The target is translation initiation factor 1A from Candidatus Parvarchaeota; the sequence shown may be one domain of it.

Target: MTEVPMFRFPRNGEMLGYVTQMLGFGRMYVKCTDDKIRLCQVKGSFSRYLWINEGDIVLVKPWEIEHDKKADVLYKYRKNEWDSLRAKGYLKDNLLNGN

Starting binder, a minibinder: SLEEFLEELIANGIPEKDARNFVRFLARLRQYGLEREVERLIRAARKIMDAARRGASEDEMDRLKEELDRAFDAAVEELARKMQ

Predicted complex (target, then binder):
């Protein structure tokens, strides 16, 4: 069994975001750390996004086309992972306050 | 009504949470006078549900999901303009 870290840190082109509204059919508004609000989606079956809720922190990758408006959701962080994100400087309290 | 459409979504296998989120978004669009966008989204969702009931091919389902995506894109763009 490997002990590779379970949660996913942002890499090139990725950023964190706060889910402000679920829109149905795997679509959601996400306020991203660059202060842009993007229409984001999770591809695949319904089961991949049923556990995402408003108020969750997600990892997104903006699209190359419409980069400022669109992103894919890659990962949803559990609450016990938020402390690690804060410790690494990825998660600031102003994101959580709906800025 | 959107309440009747919510029941239609659930009856056609859309998980209740997902259906409620969609209907809430449609209600928001209506609040801003975006009826054309609401009708387009409803039509696209109905096509997906009808095709699933028929056992449509994966290719047809993908095409219908792309139509829904285009309807979402248009609705979000118009809503953003109304909110600016």
């Amino acid at each position: 069994m490997t002990e590779v870290p379970m949660f996913r840190f942002p890499r090139n082109g990725e950023m964190l975001g706060y889910v402000t509204q679920m829109l149905g059919f795997g679509r959601m508004y996400v306020k991203c750390t660059d202060d842009k609000i993007r229409l984001c989606q999770v591809k695949g079956s319904f089961s991949r996004y049923l556990w995402i809720n408003e108020g969750d922190i997600v990892l997104v990758k903006p699209w190359e086309i419409e980069h400022d408006k669109k992103a894919d959701v890659l990962y949803k962080y559990r609450k016990n992972e938020w402390d690690s994100l804060r410790a690494k400087g990825y998660l600031k309290d102003n994101l959580l306050n709906g800025n | 009504s959107l309440e009747e459409f919510l029941e239609e979504l659930i009856a056609n296998g859309i998980p209740e949470k997902d259906a409620r989120n969609f209907v809430r978004f449609l209600a928001r669009l209506r609040q801003y006078g975006l009826e054309r966008e609401v009708e387009r989204l409803i039509r696209a969702a109905r096509k997906i549900m009808d095709a699933a009931r028929r056992g449509a091919s994966e290719d047809e389902m993908d095409r219908l999901k792309e139509e829904l995506d285009r309807a979402f894109d248009a609705a979000v763009e118009e809503l953003a303009r109304k909110m600016q």

Everything below, structures and outcomes alike, comes from computational prediction of the complex and its interface, not from laboratory measurement.

### Variant 1: F22L and F25M

This variant swapped two phenylalanines on the binder's helix 2, F22 for leucine and F25 for methionine. It ranked far worse than the starting design, which remained the best design so far. In the starting design, binder F22 packed against the target's F25, and binder F25 packed against the target's L23. With both edits in place, the model could not settle on a reliable placement for the binder, so there are no new contacts to read. Both edits remove an aromatic ring from a greasy patch, which may be why the predicted fit suffered, though the pair doesn't show which loss mattered more.

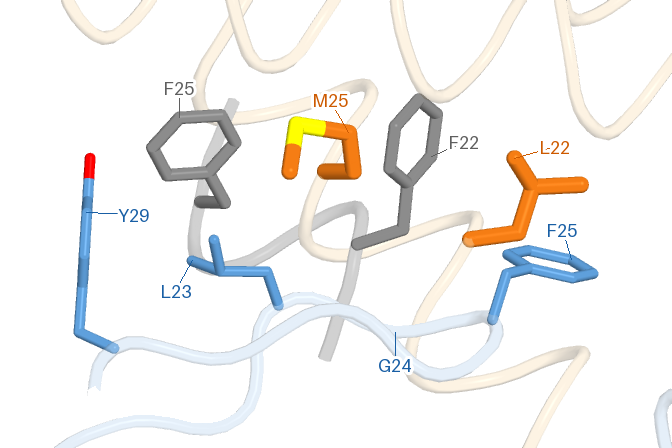
Close-up of F22L and F25M, with the old side chains in gray, the new ones in orange and the target's L23, G24, F25 and Y29 in blue. Only one of the repeated predictions is pictured each time, with dashes for its possible hydrogen bonds; the text goes by what most predictions agree on, which may be fewer bonds.

### Variant 2: N21L and F25V

Here helix 2 changed at N21, to leucine, and again at F25, this time to valine. The model expected a much weaker binder, and the starting design stayed in front. N21 had rested against the target's M22, while binder F25 covered the target's L23. Neither replacement could be placed with confidence. Valine is much smaller than phenylalanine and has no ring, so it probably covers L23 less well. Whether leucine at 21 added to the damage can't be told from this pair.

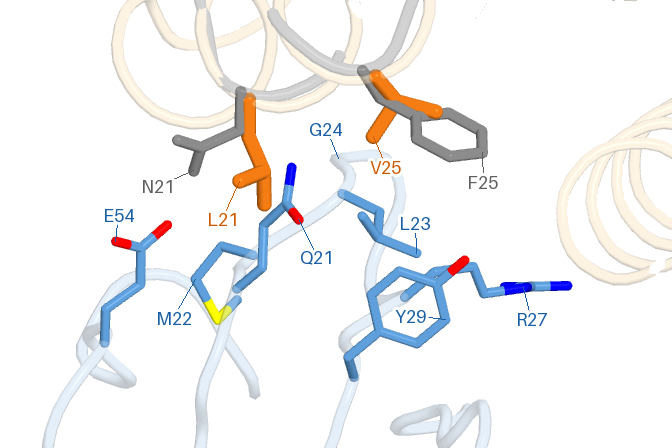
Close-up of N21L and F25V, the variant laid onto the earlier design's pose, with the target's Q21, M22, L23, G24, R27, Y29 and E54.

### Variant 3: L68Y and F72V

Both edits sat on helix 4: L68 became tyrosine and F72 became valine. The variant ranked worse, so the starting design was kept. Contacts alone would not have suggested it. L68 had packed on the target's F25; Y68 touched G24, F25 and R27, and its side chain hydrogen-bonded to the backbone of L23. V72 still lay against R27, as F72 had. The binder also shifted, bringing P15 onto the target's W51, F22 onto G24 and M61 onto F46. One possible cost is valine's smaller size, which offers less surface than phenylalanine at position 72.

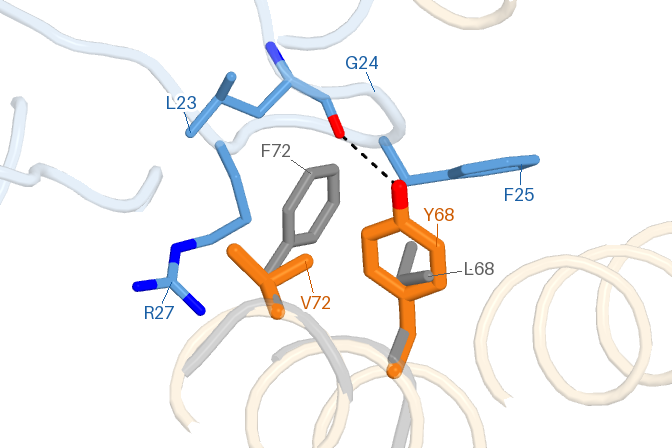
Close-up of L68Y and F72V, the old binder laid onto the new pose, with the target's L23, G24, F25 and R27.

### Variant 4: V76H and E77D

Further along helix 4, V76 became histidine and E77 became aspartate. This variant ranked better and became the best design so far, so both edits were carried forward. V76 had packed on the target's Y29 and L39. H76 kept both contacts and added a hydrogen bond to Y29. E77 had made no steady contact, whereas D77 formed a salt bridge with K70, despite sitting near the like-charged E66. D73 gave up its own salt bridge with K70 in the exchange. A side chain that is both aromatic and polar plausibly suits Y29, but the edits came together and the gain can't be assigned to either.

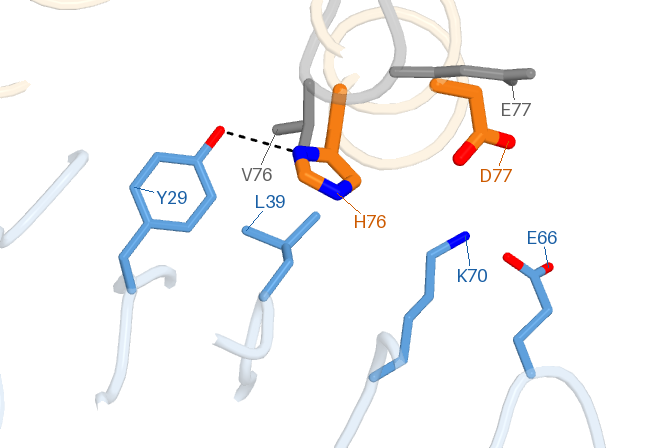
Close-up of V76H and E77D, with the target's Y29, L39, E66 and K70.

### Variant 5: D18A and A45L

Built on the new best, this variant changed D18 on helix 2 to alanine and A45 on helix 3 to leucine. Predicted affinity decreased sharply, and the best design so far did not change. D18 had packed on the target's G24 and Y49, and its side chain had hydrogen-bonded to the backbone of F25. A45 had packed on F25. The model found no dependable pose for the edited binder. Alanine's side chain cannot form a hydrogen bond, a likely loss at 18, while leucine's extra bulk at 45 may also have played a part.

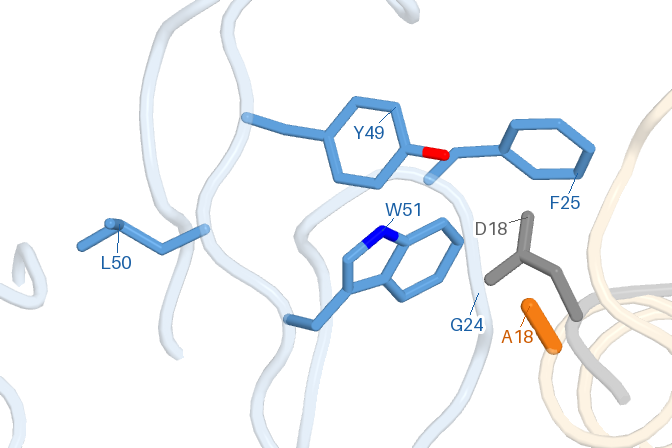
Close-up of D18A, with the target's G24, F25, Y49, L50 and W51.

### Variant 6: N21V and F72I

N21 on helix 2 became valine, and F72 on helix 4 became isoleucine. The result ranked worse and was not carried forward. V21 kept its neighbors M22 and L23 and added G24. I72 held on to R27 and reached L39, but lost L23. The pose shifted as well: D69 gained a salt bridge with K70, while P15 lost L50, and I48 and K65 both lost F46. Isoleucine lacks the flat ring of phenylalanine, which may be part of the cost at 72, alongside the contacts lost at the edge.

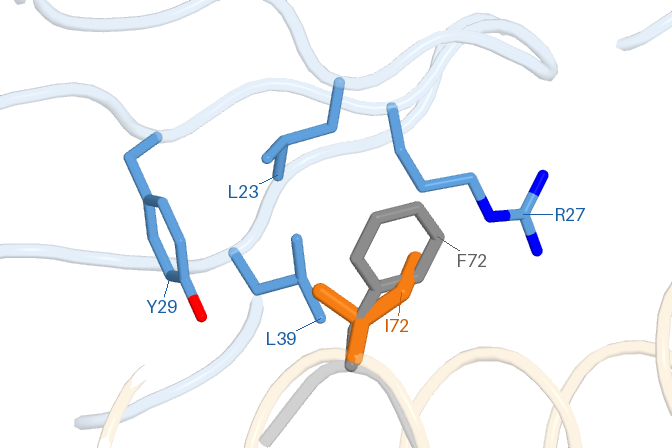
Close-up of F72I, the old binder laid onto the new pose, with the target's L23, R27, Y29 and L39.

### Variant 7: K17E and D77E

K17, on helix 2, became glutamate, and D77 on helix 4 went back to the starting design's glutamate. By the model, this variant was less likely to bind, and the best design so far held its place. K17 had hydrogen-bonded to the target's N53; E17 only grazed it. D77 had bridged to K70, and E77 made no steady contact, though D73 picked up a salt bridge with K70 instead. The reversed charge at 17 and the lost contact at 77 are both plausible costs, and this pair doesn't separate them.

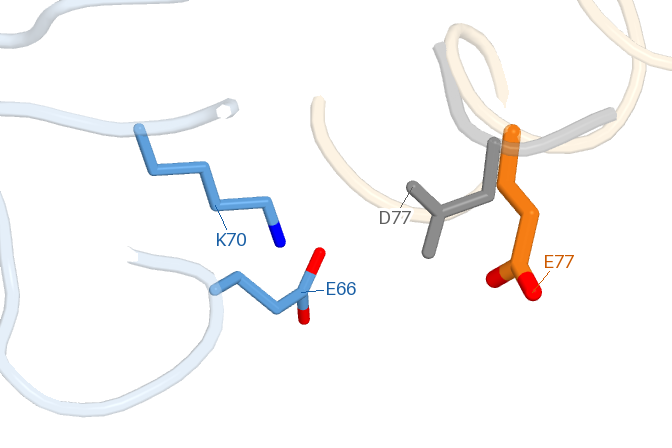
Close-up of D77E, with the target's E66 and K70.

### Variant 8: F25D and D69E

This time binder F25 became aspartate and D69, on helix 4, became glutamate. The variant ranked far worse and was dropped. F25 had packed on the target's L23, and D69 had formed a salt bridge with R27. Neither new residue could be placed reliably. Putting a negative charge against greasy L23 is a poor chemical match and a likely contributor. Glutamate keeps the charge at 69 but is longer, so it may not fit the same space.

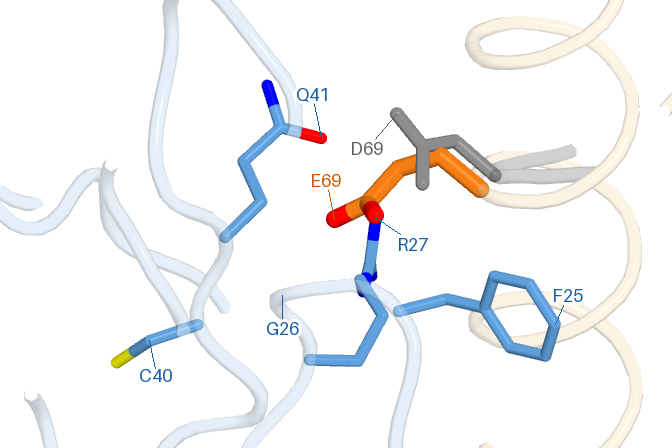
Close-up of D69E, the variant laid onto the earlier design's pose, with the target's F25, G26, R27, C40 and Q41.

### Variant 9: K65E and F72R

Two helix 4 residues changed character, K65 to glutamate and F72 to arginine. Together they were expected to hurt binding badly, and the best design so far stood. K65 had packed on the target's F25 and F46, with its side chain hydrogen-bonded to the backbone of F25. F72 had packed on L23 and R27. The new complex had no trustworthy pose. Arginine at 72 would bring a positive charge close to the target's own positive R27, a likely source of repulsion, and K65E reverses a charge as well.

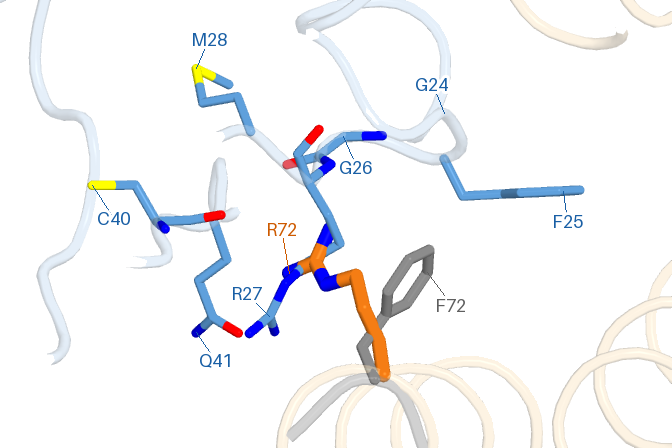
Close-up of F72R, the variant laid onto the earlier design's pose, with the target's G24, F25, G26, R27, M28, C40 and Q41.

### Variant 10: D69E and F72I

D69E and F72I, each seen before with another partner, were combined on helix 4. The pairing ranked far worse, leaving the best design so far in place. D69 had bridged to R27, and F72 had covered L23 and R27; the model gave no confident position for either replacement. Both edits alter the surroundings of R27, one by lengthening the acid and the other by removing a ring. That may explain the drop, though their separate shares are unknown.

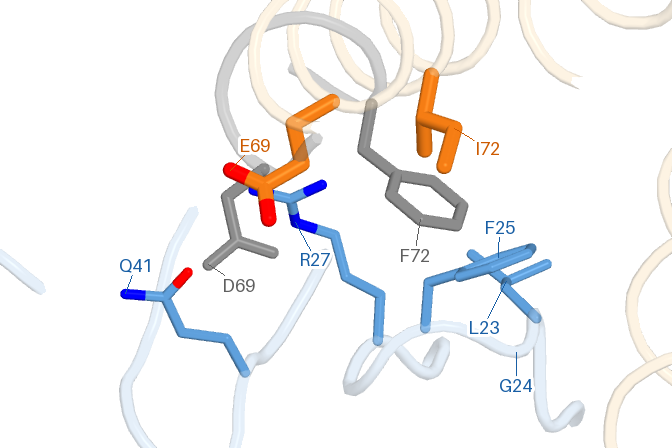
Close-up of F72I and D69E, with the target's L23, G24, F25, R27 and Q41.

### Variant 11: F22W and L79Q

F22 on helix 2 became tryptophan, and L79 on helix 4 became glutamine. The model predicted a far weaker binder, and the edits were not kept. F22 had packed on the target's F25, while L79 had made only slight contact with Y29. No reliable pose emerged. Tryptophan is aromatic but larger than phenylalanine, so crowding at 22 is a reasonable guess.

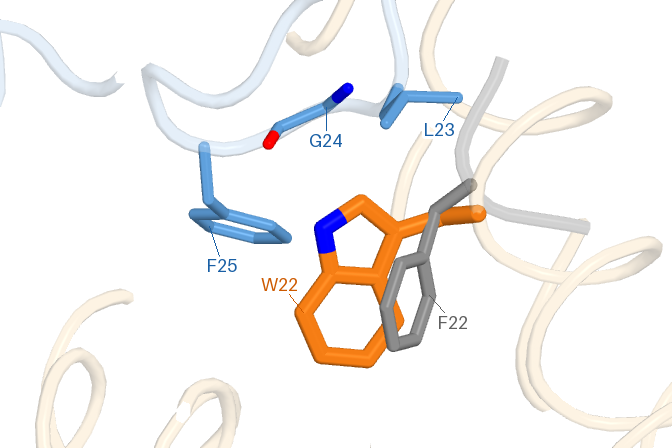
Close-up of F22W, with the target's L23, G24 and F25.

### Variant 12: F25Y and A45I

Binder F25 became tyrosine, and A45 on helix 3 became isoleucine. This variant ranked worse, so neither edit was retained. Y25 still packed on the target's L23, and also packed on and hydrogen-bonded to Y29. I45 stayed against F25, as A45 had, but L68 lost its contact with F25. The added hydrogen bond evidently did not make up the difference. Tyrosine's polar hydroxyl may be a poor trade in this greasy area, and isoleucine's bulk at 45 is another possible cost.

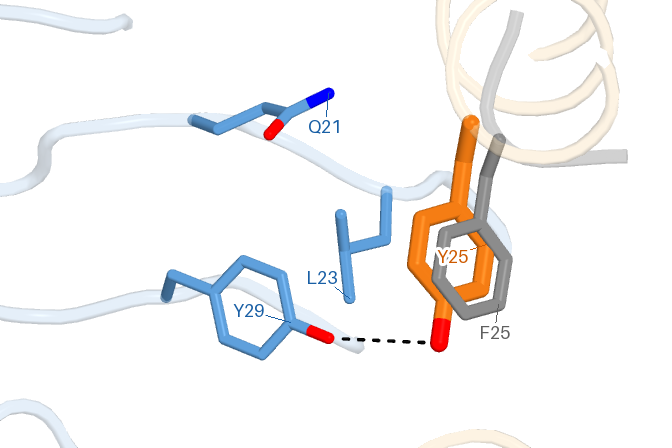
Close-up of F25Y, with the target's Q21, L23 and Y29.

### Variant 13: K17E and D18I

Neighbors on helix 2 changed together: K17 to glutamate and D18 to isoleucine. Predicted affinity fell a long way, and the best design so far was unchanged. K17's hydrogen bond to N53 disappeared. I18 kept G24 but lost Y49 and the hydrogen bond to the backbone of F25. P15 also came away from L50, and I48 and K65 from F46. Isoleucine's side chain can't hydrogen-bond, a probable weakness at 18.

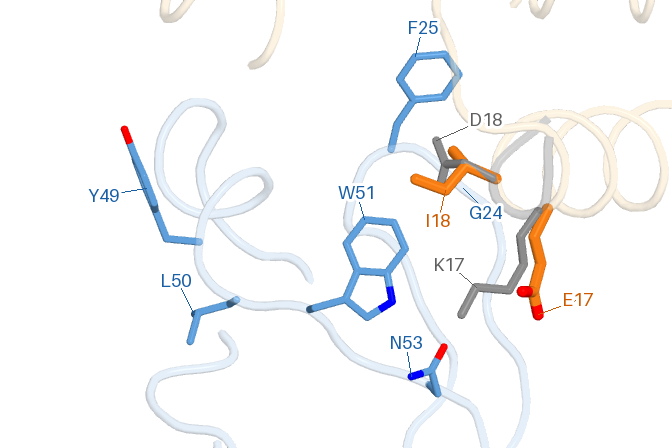
Close-up of D18I and K17E, with the target's G24, F25, Y49, L50, W51 and N53.

### Variant 14: D18Y and D69W

Two aspartates gave way to large aromatics, D18 to tyrosine on helix 2 and D69 to tryptophan on helix 4. The variant ranked far worse and was set aside. It put at risk D18's contacts with G24, Y49 and the backbone of F25, and D69's salt bridge with R27. The model could not place either new side chain confidently. Tryptophan carries no charge to pair with R27, and both replacements are much bulkier than aspartate.

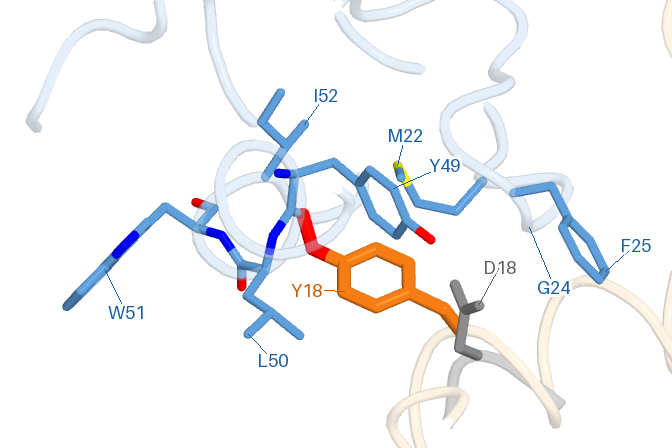
Close-up of D18Y, with the target's M22, G24, F25, Y49, L50, W51 and I52.

### Variant 15: D18P and R24K

Helix 2 took both edits, D18 to proline and R24 to lysine. The variant was expected to be a weaker binder, and the best design so far carried on. P18 only brushed G24, losing Y49 and the hydrogen bond to the backbone of F25. R24 had lightly touched Q21, M22 and E54; K24 held nothing steadily. P15 lost L50 too. Proline fits poorly within a helix and lacks aspartate's polar side chain, so it is a likely culprit, but R24K was not tested alone.

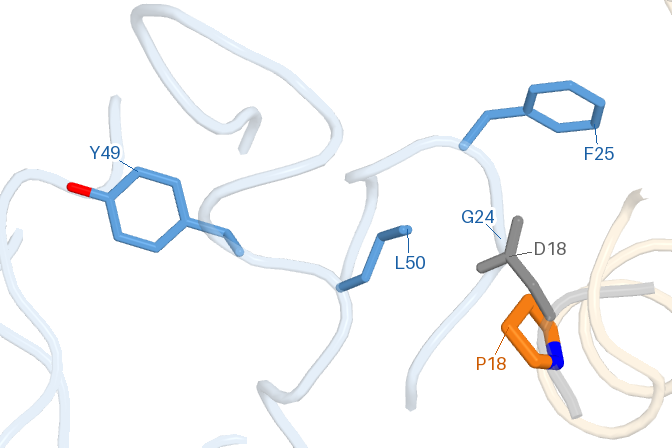
Close-up of D18P, with the target's G24, F25, Y49 and L50.

### Variant 16: F22H and A45V

F22 on helix 2 became histidine, and A45 on helix 3 became valine. The variant ranked better and took over as the best design so far, carrying both edits forward. H22 still packed on the target's F25, added G24, and hydrogen-bonded through its side chain to the backbone of F25. V45 stayed packed on F25. Nearby, R24 gained a hydrogen bond to the backbone of M22, and binder residues F25 and L26 both packed on the target's F25. I14 lost F25, and D18 lost its contacts with G24 and the F25 backbone. Histidine's ring and polarity seem well matched to this spot, although V45 may share the credit.

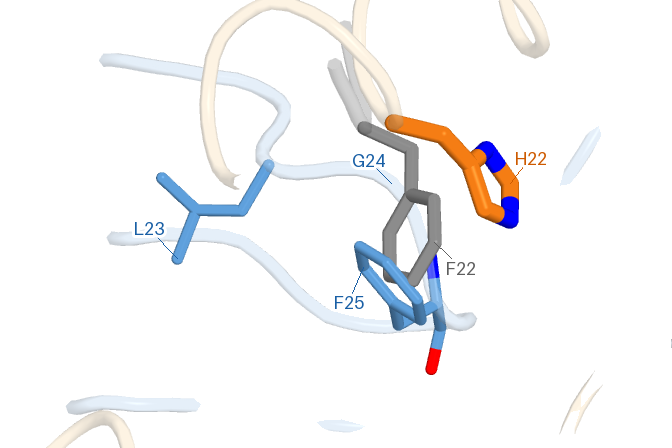
Close-up of F22H, with the target's L23, G24 and F25.

### Variant 17: F25Y and R28Q

F25Y returned on the new background, alongside R28Q, also on helix 2. The variant ranked worse and was not adopted. Y25 left the target's F25 for L23 and Y29, with a hydrogen bond to Y29. R28 had made no steady contact, yet Q28 hydrogen-bonded to Q21. Two new hydrogen bonds therefore came with a worse prediction. The polar hydroxyl at 25 may again be the cost, but the contacts don't settle it.

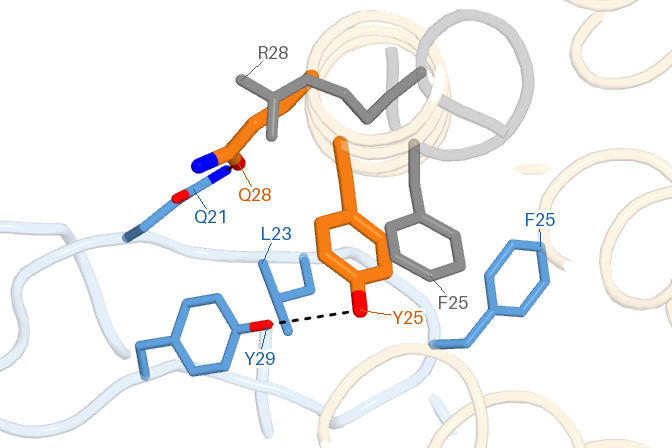
Close-up of F25Y and R28Q, with the target's Q21, L23, F25 and Y29.

### Variant 18: F25Y and L41N

F25Y was paired here with L41N, on helix 3. The model rated the result far less likely to bind, and the best design so far kept its place. Y25 packed on L23 but no longer on the target's F25, and N41 lost L41's contact with that same F25. The pose shifted: D18 regained G24 and the F25 backbone, while H22 gave up those same two partners and hydrogen-bonded to the backbone of L23 instead. Swapping greasy leucine for polar asparagine beside a phenylalanine is a likely part of the loss.

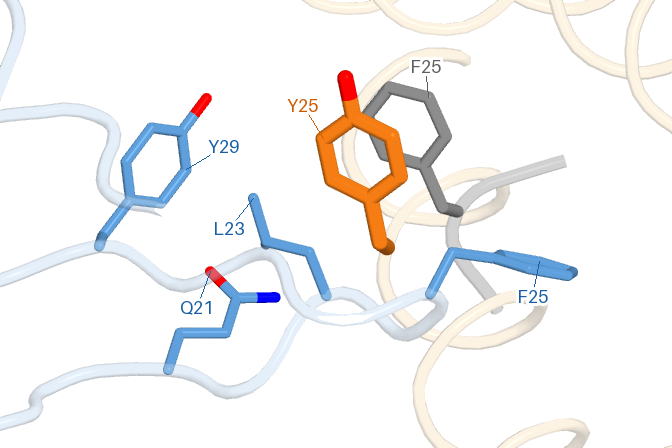
Close-up of F25Y, with the target's Q21, L23, F25 and Y29.

### The overall best

The best design overall was variant 16, which carries F22H, A45V, V76H and E77D. It ranked far better than the starting design, with a confidently predicted interface.

Final binder: SLEEFLEELIANGIPEKDARNHVRFLARLRQYGLEREVERLIRAVRKIMDAARRGASEDEMDRLKEELDRAFDAAHDELARKMQ

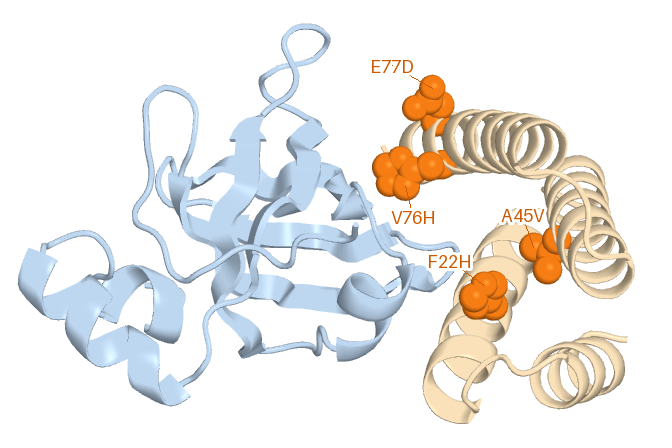
The whole final complex, with the target in pale blue, the binder in pale orange and the side chains that differ from the start as orange spheres.

### What this target wants from a binder

The predictions favor a greasy cluster around the target's F25, built in the final design from binder residues F25, L26, L41, V45, L68 and F72. Position 25 favors phenylalanine: methionine, valine, aspartate and tyrosine all came with worse rankings. Position 72 also favors phenylalanine over valine, isoleucine or arginine. At 45, a small side chain looks safest, with valine in the best design.

Around that cluster, polar groups need to be well placed. Histidine at 22 and 76 appeared in the improved designs, combining ring contacts with hydrogen bonds to the F25 backbone and to Y29. Aspartate is favored at 18, where alanine, isoleucine, tyrosine and proline all fared worse, and at 69, where it pairs with R27 and neither glutamate nor tryptophan did as well. D73 adds salt bridges to R27 and K70, and K17 reaches N53.

The predictions advise against charge or extra polarity in the greasy cluster, positive charge beside R27, and oversized side chains at 22. They also show that an added hydrogen bond doesn't guarantee a better ranking. Since every variant carried two edits, these are patterns across pairs, not proven effects of single residues.